Nanobody mutations against FliW

The target is flagellar assembly factor FliW from Clostridiaceae: MVIDSKFFGQIEAADEDIIYFEEGLLGLEDVKKFILVDIEGESSFKCLQSADSQEIAFIVISPWEVEEGYQVDIDDEELITLQDNDLSDIFIYSIVTLSQDKMTANLIGPIILNTKTKRGKQIVLNNSKYTTKHIIKYFAKKE

The starting nanobody, numbered sequentially along its chain: QVQLQESGGGLVQAGGSLRLSCAASGNFLLGLAMGWYRQAPGKEREFVAAIFINGEKSYADSVKGRFTISRDNAKNTVYLQMNSLKPEDTAVYYCASIFVDYWGQGTQVTVSS

Predicted complex (target, then binder):
Amino acid sequence: MVIDSKFFGQIEAADEDIIYFEEGLLGLEDVKKFILVDIEGESSFKCLQSADSQEIAFIVISPWEVEEGYQVDIDDEELITLQDNDLSDIFIYSIVTLSQDKMTANLIGPIILNTKTKRGKQIVLNNSKYTTKHIIKYFAKKE
Amino acid sequence: QVQLQESGGGLVQAGGSLRLSCAASGNFLLGLAMGWYRQAPGKEREFVAAIFINGEKSYADSVKGRFTISRDNAKNTVYLQMNSLKPEDTAVYYCASIFVDYWGQGTQVTVSS
């Protein structure tokens, strides 16, 4: 199948590449189908592109790449939405955003993907020592 | 190799508008993040605007609401639309590929009273 992206053009995808977010994302509950797209020249960042809305895409990164001691507890009820497989099938991403002169990661609201069932969910950490704007990079050069 | 070429600078009266362009050439594809920076004489280079490959944008507070960054991936070009220009916007403006740390040579913008 072909997925249109305003940012990547036409993306060839198999049906098994589609990740289903039954509850969507926070603030985008009606957008439920995504594909994870590699970004040319980047090994750490990926793009989570809506399969149905060509103008909706998120830049994501593994939170452990920006916070080595990152901890996430996934409740059993959250695993049910992911069609409950063992944790070895779980991958976790943080949404990356721009904030003035900084690139930041939302470490409080990670995206949980089950790679076996192709299901995804965004959760909000309850007892978080994290921030929604964890700094990855300043755009201005430090002297 | 990557070449970034800025254009569109010049002299403009306060309250006026300019559109800067930054064309990338060679085998360079606009990367994850492109940006505009500026440097006035005797001052440090400062961030103006950034744009992600997914179209997300960010601005310095001093230009928010007046400047708009955009990118056209098919034309391999980044733009900075500058409206309601003020004398304090006078600077050399640089286009940059943020993660590769590569910069153009800059274009002068001068805003007169």

Every structure here, and every gain, loss or neutral effect, is computed rather than measured.

Trial 1. The binder's Leu32, in CDR1, packs against target Glu42, Phe45 and Ile59. Ser58, in CDR2, touches target Leu98 and Gln100 and hydrogen-bonds to the Gln100 backbone. What does Leu32Gly + Ser58Asp do? Prediction: affinity is far lower, and no reliable pose emerges. Glycine removes a hydrophobic side chain and aspartate adds charge at a backbone contact; either could be responsible.

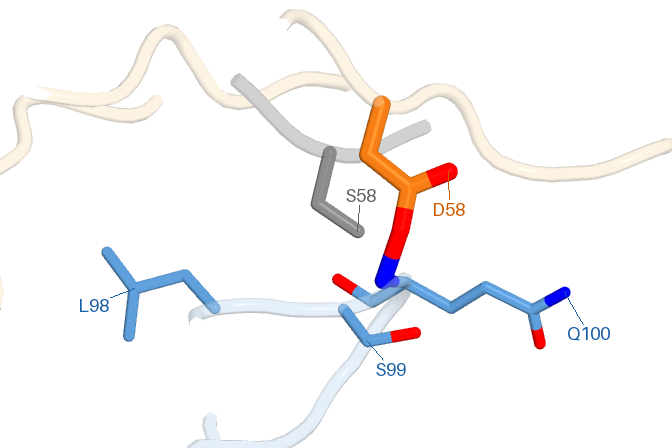
Ser58Asp beside target Leu98, Ser99 and Gln100, with the old side chain gray, the new one orange and target residues blue. The close-ups each come from a single predicted structure, whose polar contacts are dashed; the discussion ignores those that don't recur across predictions.

Trial 2. Binder Leu32 meets target Glu42, Phe45 and Ile59, Lys57 grazes target Leu98, and in CDR3, Ile98 contacts target Lys137 and Phe139 while Val100 has no lasting partner. How does Leu32Val + Lys57Thr + Ile98Met + Val100Tyr fare? Prediction: affinity is higher, and all four mutations carry forward. The pose shifts, and the framework leaves target Phe139. Val32 packs against target Ile39, Glu42 and Phe45, and both its backbone and Tyr100 hydrogen-bond to Glu42. Met98 reaches target Leu98, Asp101 and Lys102; Thr57 stays peripheral. The new seating may explain the gain, but no single mutation can be credited.

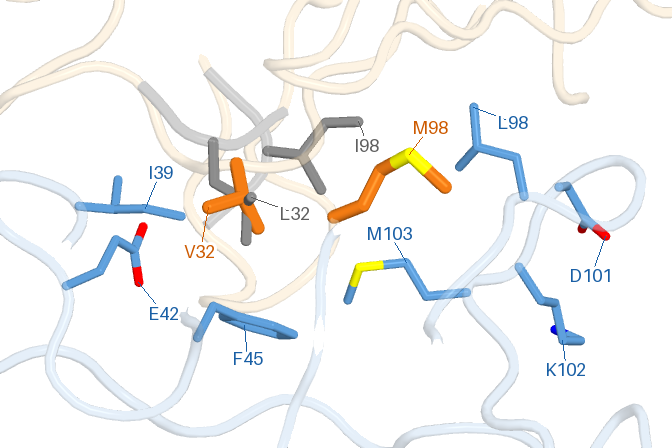
Leu32Val and Ile98Met with target Ile39, Glu42, Phe45, Leu98, Asp101, Lys102 and Met103.

Trial 3. In CDR1, Phe28 makes no stable contact and Gly31 only brushes target Glu42. What follows from Phe28Asp + Gly31Glu? Prediction: the pair is expected to hurt badly, leaving the pose uncertain. Two new negative charges may be repelled by the target loop bearing Glu40 and Glu42, or CDR1 may need glycine's flexibility.

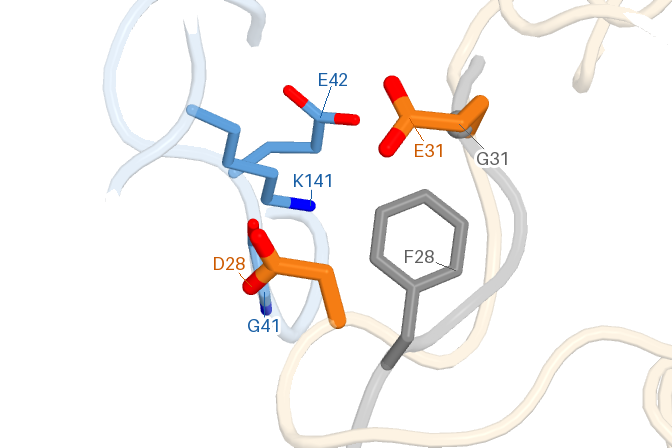
Phe28Asp and Gly31Glu, overlaid on the earlier pose, near target Gly41, Glu42 and Lys141.

Trial 4. Binder Val32 sits against target Ile39, Glu42 and Phe45, and Ala50 against target Leu98. Binder Asp101 has no regular partner, and Tyr102 skims target Lys142. What is the effect of Val32Tyr + Ala50Ile + Asp101Glu + Tyr102Glu? Prediction: affinity falls sharply, with no dependable pose. Larger side chains at 32 and 50 could crowd the interface, though the CDR3 mutations may also contribute.

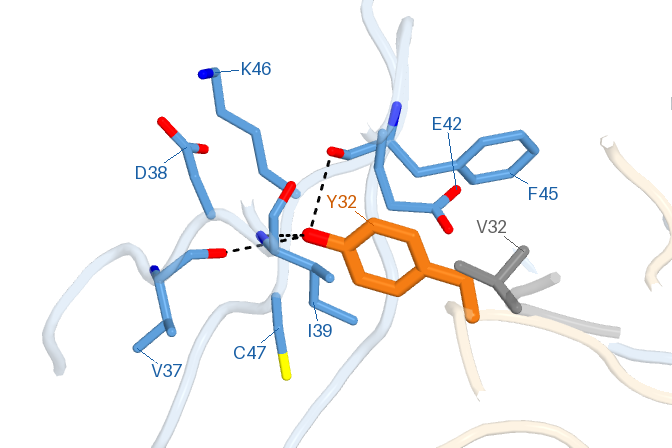
Val32Tyr amid target Val37, Ile39, Glu42, Phe45 and Cys47.

Trial 5. Binder Leu30 has no consistent contact, Ile53 packs against target Phe8 and Ile59, Ser58 bonds to the target Gln100 backbone, and Tyr100 bonds to target Glu42. How does Leu30Ile + Ile53Met + Ser58Leu + Tyr100Glu compare with the best design so far? Prediction: affinity is much lower, and the binder cannot be placed with confidence. Losing the serine hydroxyl or isoleucine's branched shape are plausible causes that this trial cannot separate.

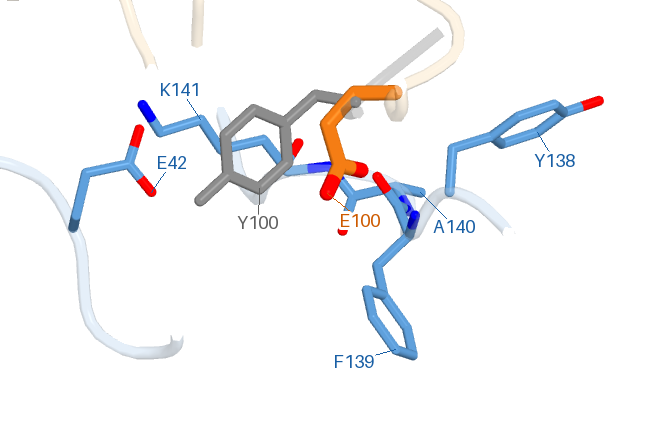
Tyr100Glu, overlaid on the earlier pose, near target Glu42, Tyr138, Phe139 and Lys141.

Trial 6. In CDR2, Phe52 covers target Val96, Thr97, Leu98 and Met103, and Ile53 touches target Phe8 and Ile59. Binder Phe28 and Gly31 make little or no contact. What happens with Phe28Arg + Gly31Leu + Phe52Thr + Ile53Tyr? Prediction: these are expected to hurt greatly. The pose moves, Thr52 and Leu31 find no stable partner, and Arg28 only grazes target Glu40. Tyr53 meets target Phe8 and Ile39, while Val32 loses its hydrogen bond. Threonine is probably too small and polar to cover the hydrophobic strand surface.

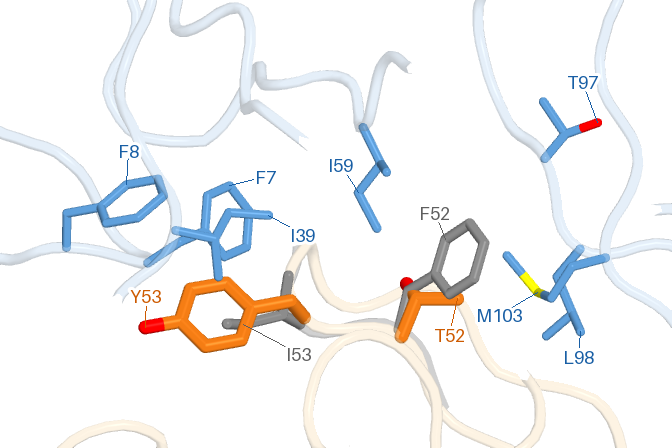
Phe52Thr and Ile53Tyr with target Phe7, Phe8, Ile39, Ile59, Thr97, Leu98 and Met103.

Trial 7. Binder Val32 contacts target Ile39, Glu42 and Phe45, Ala50 and Ser58 both touch target Leu98, and binder Asp101 is unengaged. What does Val32Met + Ala50Met + Ser58Tyr + Asp101Met do? Prediction: a large drop in affinity, without a trustworthy pose. Three small interface residues grow at once, which suggests crowding.

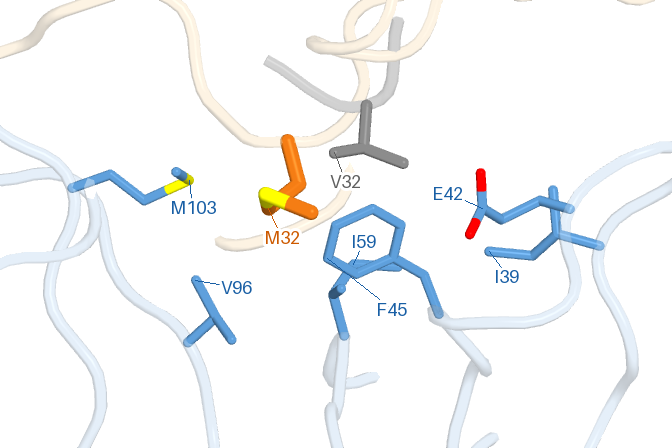
Val32Met among target Ile39, Glu42, Phe45, Ile59, Val96 and Met103.

Trial 8. Binder Leu29 rests on target Glu40, and Ser58 touches target Leu98 and bonds to the Gln100 backbone. How does Leu29Thr + Ser58Arg fare? Prediction: affinity is lower. Thr29 keeps the Glu40 contact and adds a hydrogen bond to its backbone. Arg58 bonds to the target Leu98 backbone but gives up Gln100. The new bonds apparently do not replace the close fit of serine.

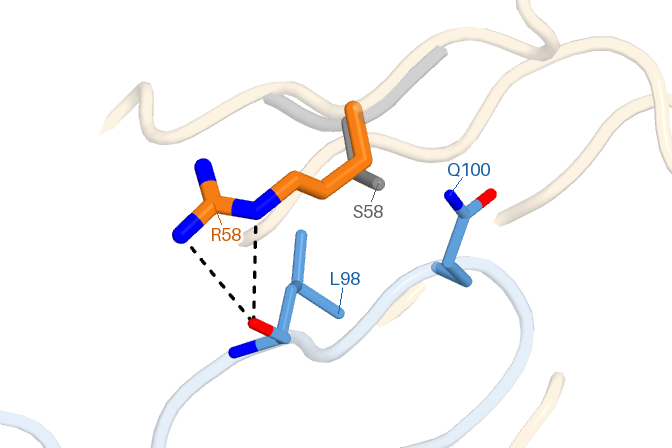
Ser58Arg beside target Leu98 and Gln100.

Trial 9. Binder Phe99 packs against target Phe45, Met103, Ile136, Tyr138 and Phe139. Leu29 touches target Glu40, Tyr100 bonds to target Glu42, and binder Asp101 is free. What follows from Leu29Asn + Phe99Tyr + Tyr100Glu + Asp101Leu? Prediction: affinity is about the same, and the mutations are not kept. Tyr99 retains target Phe45, Met103 and Ile136, while Leu101 takes over Tyr138 and Phe139. Asn29 only brushes Glu40, and Glu100 lies near the like charge of Glu42. Gains and losses may cancel, and Tyr100Glu alone seems unlikely to explain trial 5.

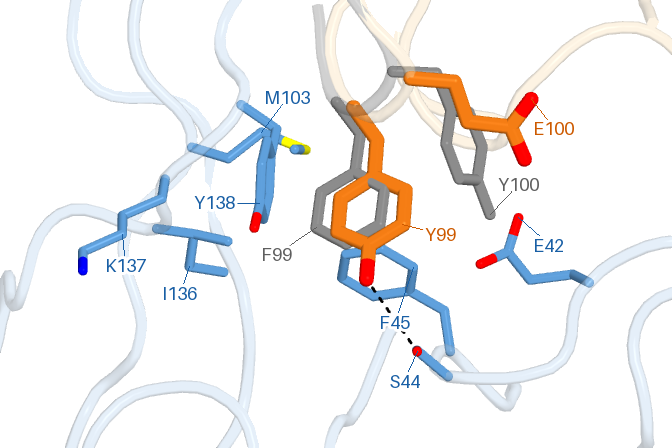
Phe99Tyr and Tyr100Glu with target Glu42, Phe45, Met103, Ile136 and Tyr138.

Trial 10. Binder Phe28 has no lasting contact, while Tyr100 touches and hydrogen-bonds to target Glu42. What is the effect of Phe28Leu + Tyr100His? Prediction: affinity is essentially unchanged, so the best design so far stands. Leu28 stays unengaged and His100 keeps both interactions with Glu42. Histidine, also a ring that can donate a hydrogen bond, probably does tyrosine's job.

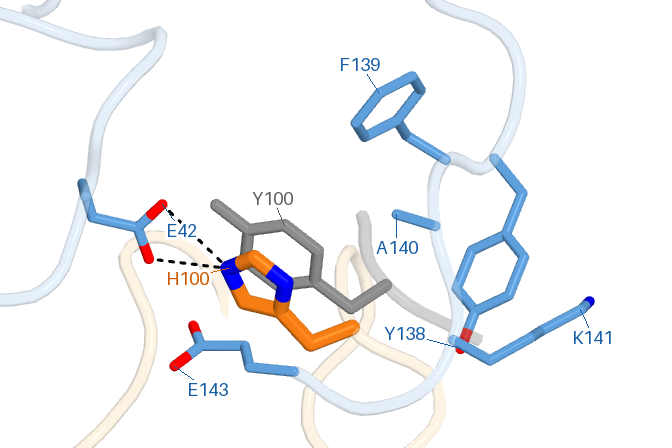
Tyr100His near target Glu42, Tyr138, Phe139 and Lys141.

Trial 11. Binder Phe52 spans target Val96, Thr97, Leu98 and Met103, Gly55 skims target Phe7, Tyr100 bonds to target Glu42, and binder Asp101 lacks a partner. What happens with Phe52Ile + Gly55Val + Tyr100Trp + Asp101Met? Prediction: the set is expected to hurt. Ile52 gains target Ile59 but loses Val96 and Met103, and Val55 presses on Phe7. Trp100 leaves Glu42 for the target stretch from Tyr138 to Lys141, and Met101 touches Tyr138. These additions may not offset the lost Met103 contact or the loss of glycine in CDR2.

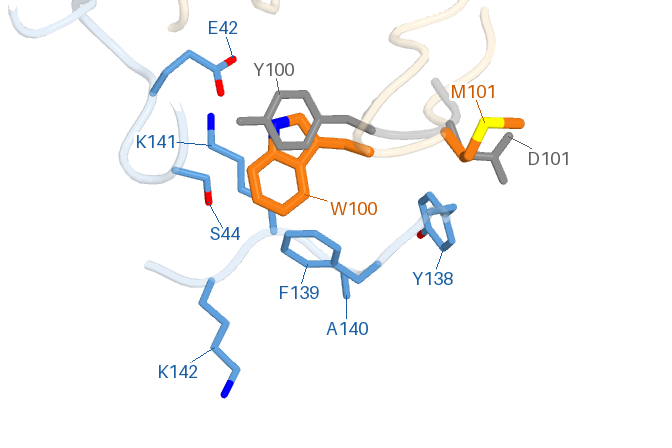
Tyr100Trp and Asp101Met with target Glu42, Tyr138, Phe139, Ala140 and Lys141.

Trial 12. Binder Gly31 and Gly55 lightly touch target Glu42 and Phe7, respectively. How does Gly31Leu + Gly55Ala fare? Prediction: lower affinity. Ala55 packs against Phe7, but Leu31 finds no partner. Binder Leu29 slips from target Glu40 to Gly41, and Val32 loses its bond to Glu42. One or both glycines may allow loop shapes that other residues resist.

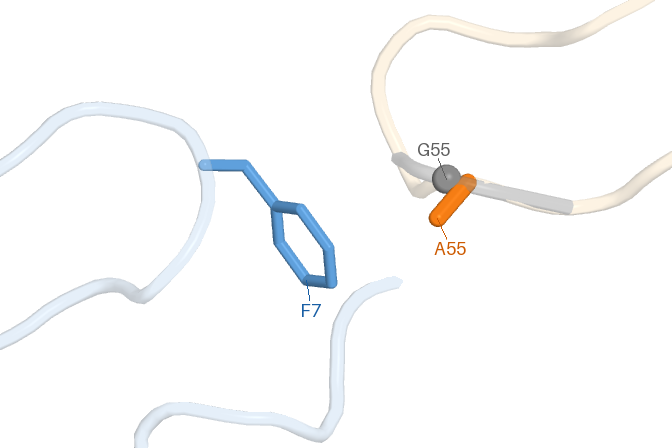
Gly55Ala beside target Phe7.

Trial 13. Binder Ala33, in CDR1, touches target Met103, which Phe52 also contacts along with Val96, Thr97 and Leu98. What does Ala33Leu + Phe52Leu do? Prediction: the pair is expected to help, and it joins the best design so far. Leu33 reaches target Leu98, Lys102 and Met103, while Leu52 keeps Thr97, Leu98 and Met103. Framework Tyr37 gains a hydrogen bond to target Asp101, though Val32 loses its bond to Glu42. Growing one side chain while trimming the other may fit this hydrophobic patch better; neither mutation is tested alone.

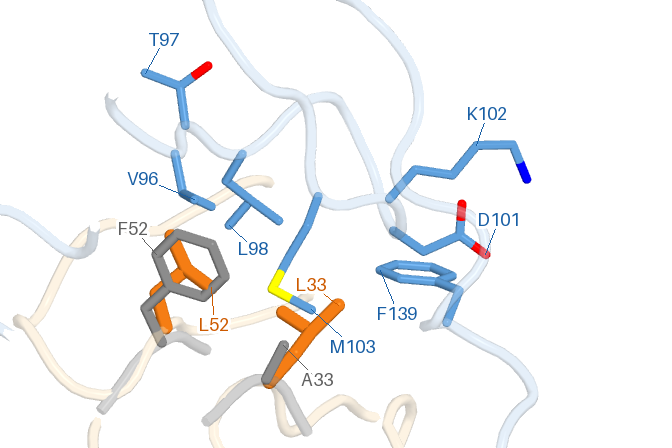
Phe52Leu and Ala33Leu with target Val96, Thr97, Leu98, Asp101, Lys102 and Met103.

Trial 14. Binder Leu33 contacts target Leu98, Lys102 and Met103. Asn54 bonds to the target Ala57 backbone, Gly55 grazes target Phe7, and Phe99 meets target Phe45, Met103 and Tyr138. What follows from Leu33Trp + Asn54Trp + Gly55His + Phe99Asn? Prediction: affinity is far lower. Trp33 keeps only Met103, Trp54 trades the Ala57 bond for target Lys6 and Phe7, and His55 also touches Phe7. Asn99 merely skims target Tyr138 and Phe139. The lost hydrophobic packing and hydrogen bond probably both matter.

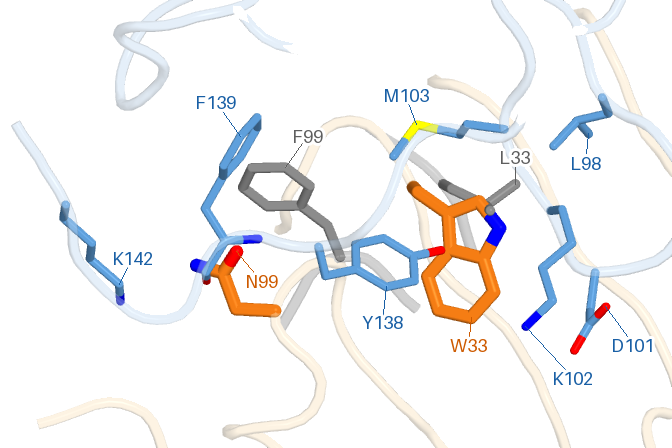
Phe99Asn and Leu33Trp with target Leu98, Lys102, Met103, Tyr138 and Phe139.

Trial 15. Binder Leu29 lies on target Glu40, and Ile53 packs against target Phe8, Ile39 and Ile59. What is the effect of Leu29Asp + Ile53Val? Prediction: the pair is expected to hurt severely. Asp29 sits close to the negative Glu40, and the shorter Val53 no longer reaches Ile39. Binder Leu52 and Met98 also lose target Thr97 and Asp101, respectively. Repulsion and looser packing are both plausible causes.

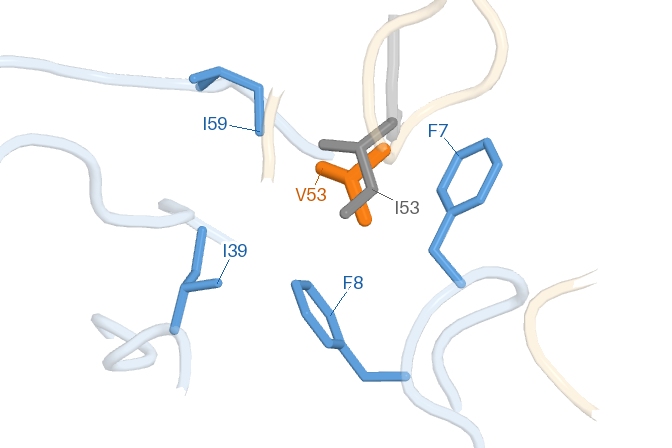
Ile53Val with target Phe7, Phe8, Ile39 and Ile59.

The best design overall comes from trial 13. It carries Leu32Val + Ala33Leu + Phe52Leu + Lys57Thr + Ile98Met + Val100Tyr, with a confidently modelled interface and predicted affinity far above the starting design's.

Its sequence: QVQLQESGGGLVQAGGSLRLSCAASGNFLLGVLMGWYRQAPGKEREFVAAILINGETSYADSVKGRFTISRDNAKNTVYLQMNSLKPEDTAVYYCASMFYDYWGQGTQVTVSS

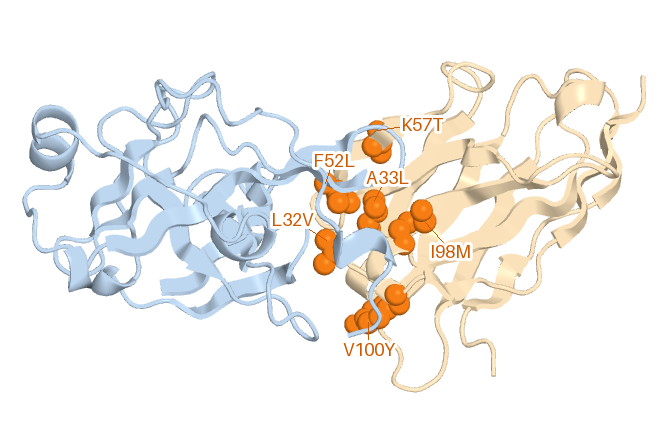
The final complex, with the target pale blue, the binder pale orange and the side chains that differ from the start as orange spheres.

The predictions favor hydrophobic side chains of the proper size: leucines at binder positions 33 and 52 over target Leu98 and Met103, isoleucine at 53 against target Phe8, Ile39 and Ile59, and an aromatic ring at 99 against target Phe45 and Met103. They favor small residues at binder positions 32 and 50, as valine and alanine, and glycines at 31 and 55. Binder Asn54, Glu56, Ser58 and Asn73 supply hydrogen bonds to the backbones of target Ala57, Leu98, Gln100 and Phe7, respectively, and binder Tyr37 bonds to target Asp101. Binder positions 28 and 100 appear more tolerant.

Because mutations always come in groups, the cautions are inferences. The predictions disfavor acidic CDR1 residues near target Glu40 and Glu42, bulky residues at binder positions 32, 33 and 50, small polar ones at 52 and 99, and replacing binder Ile53 or Ser58.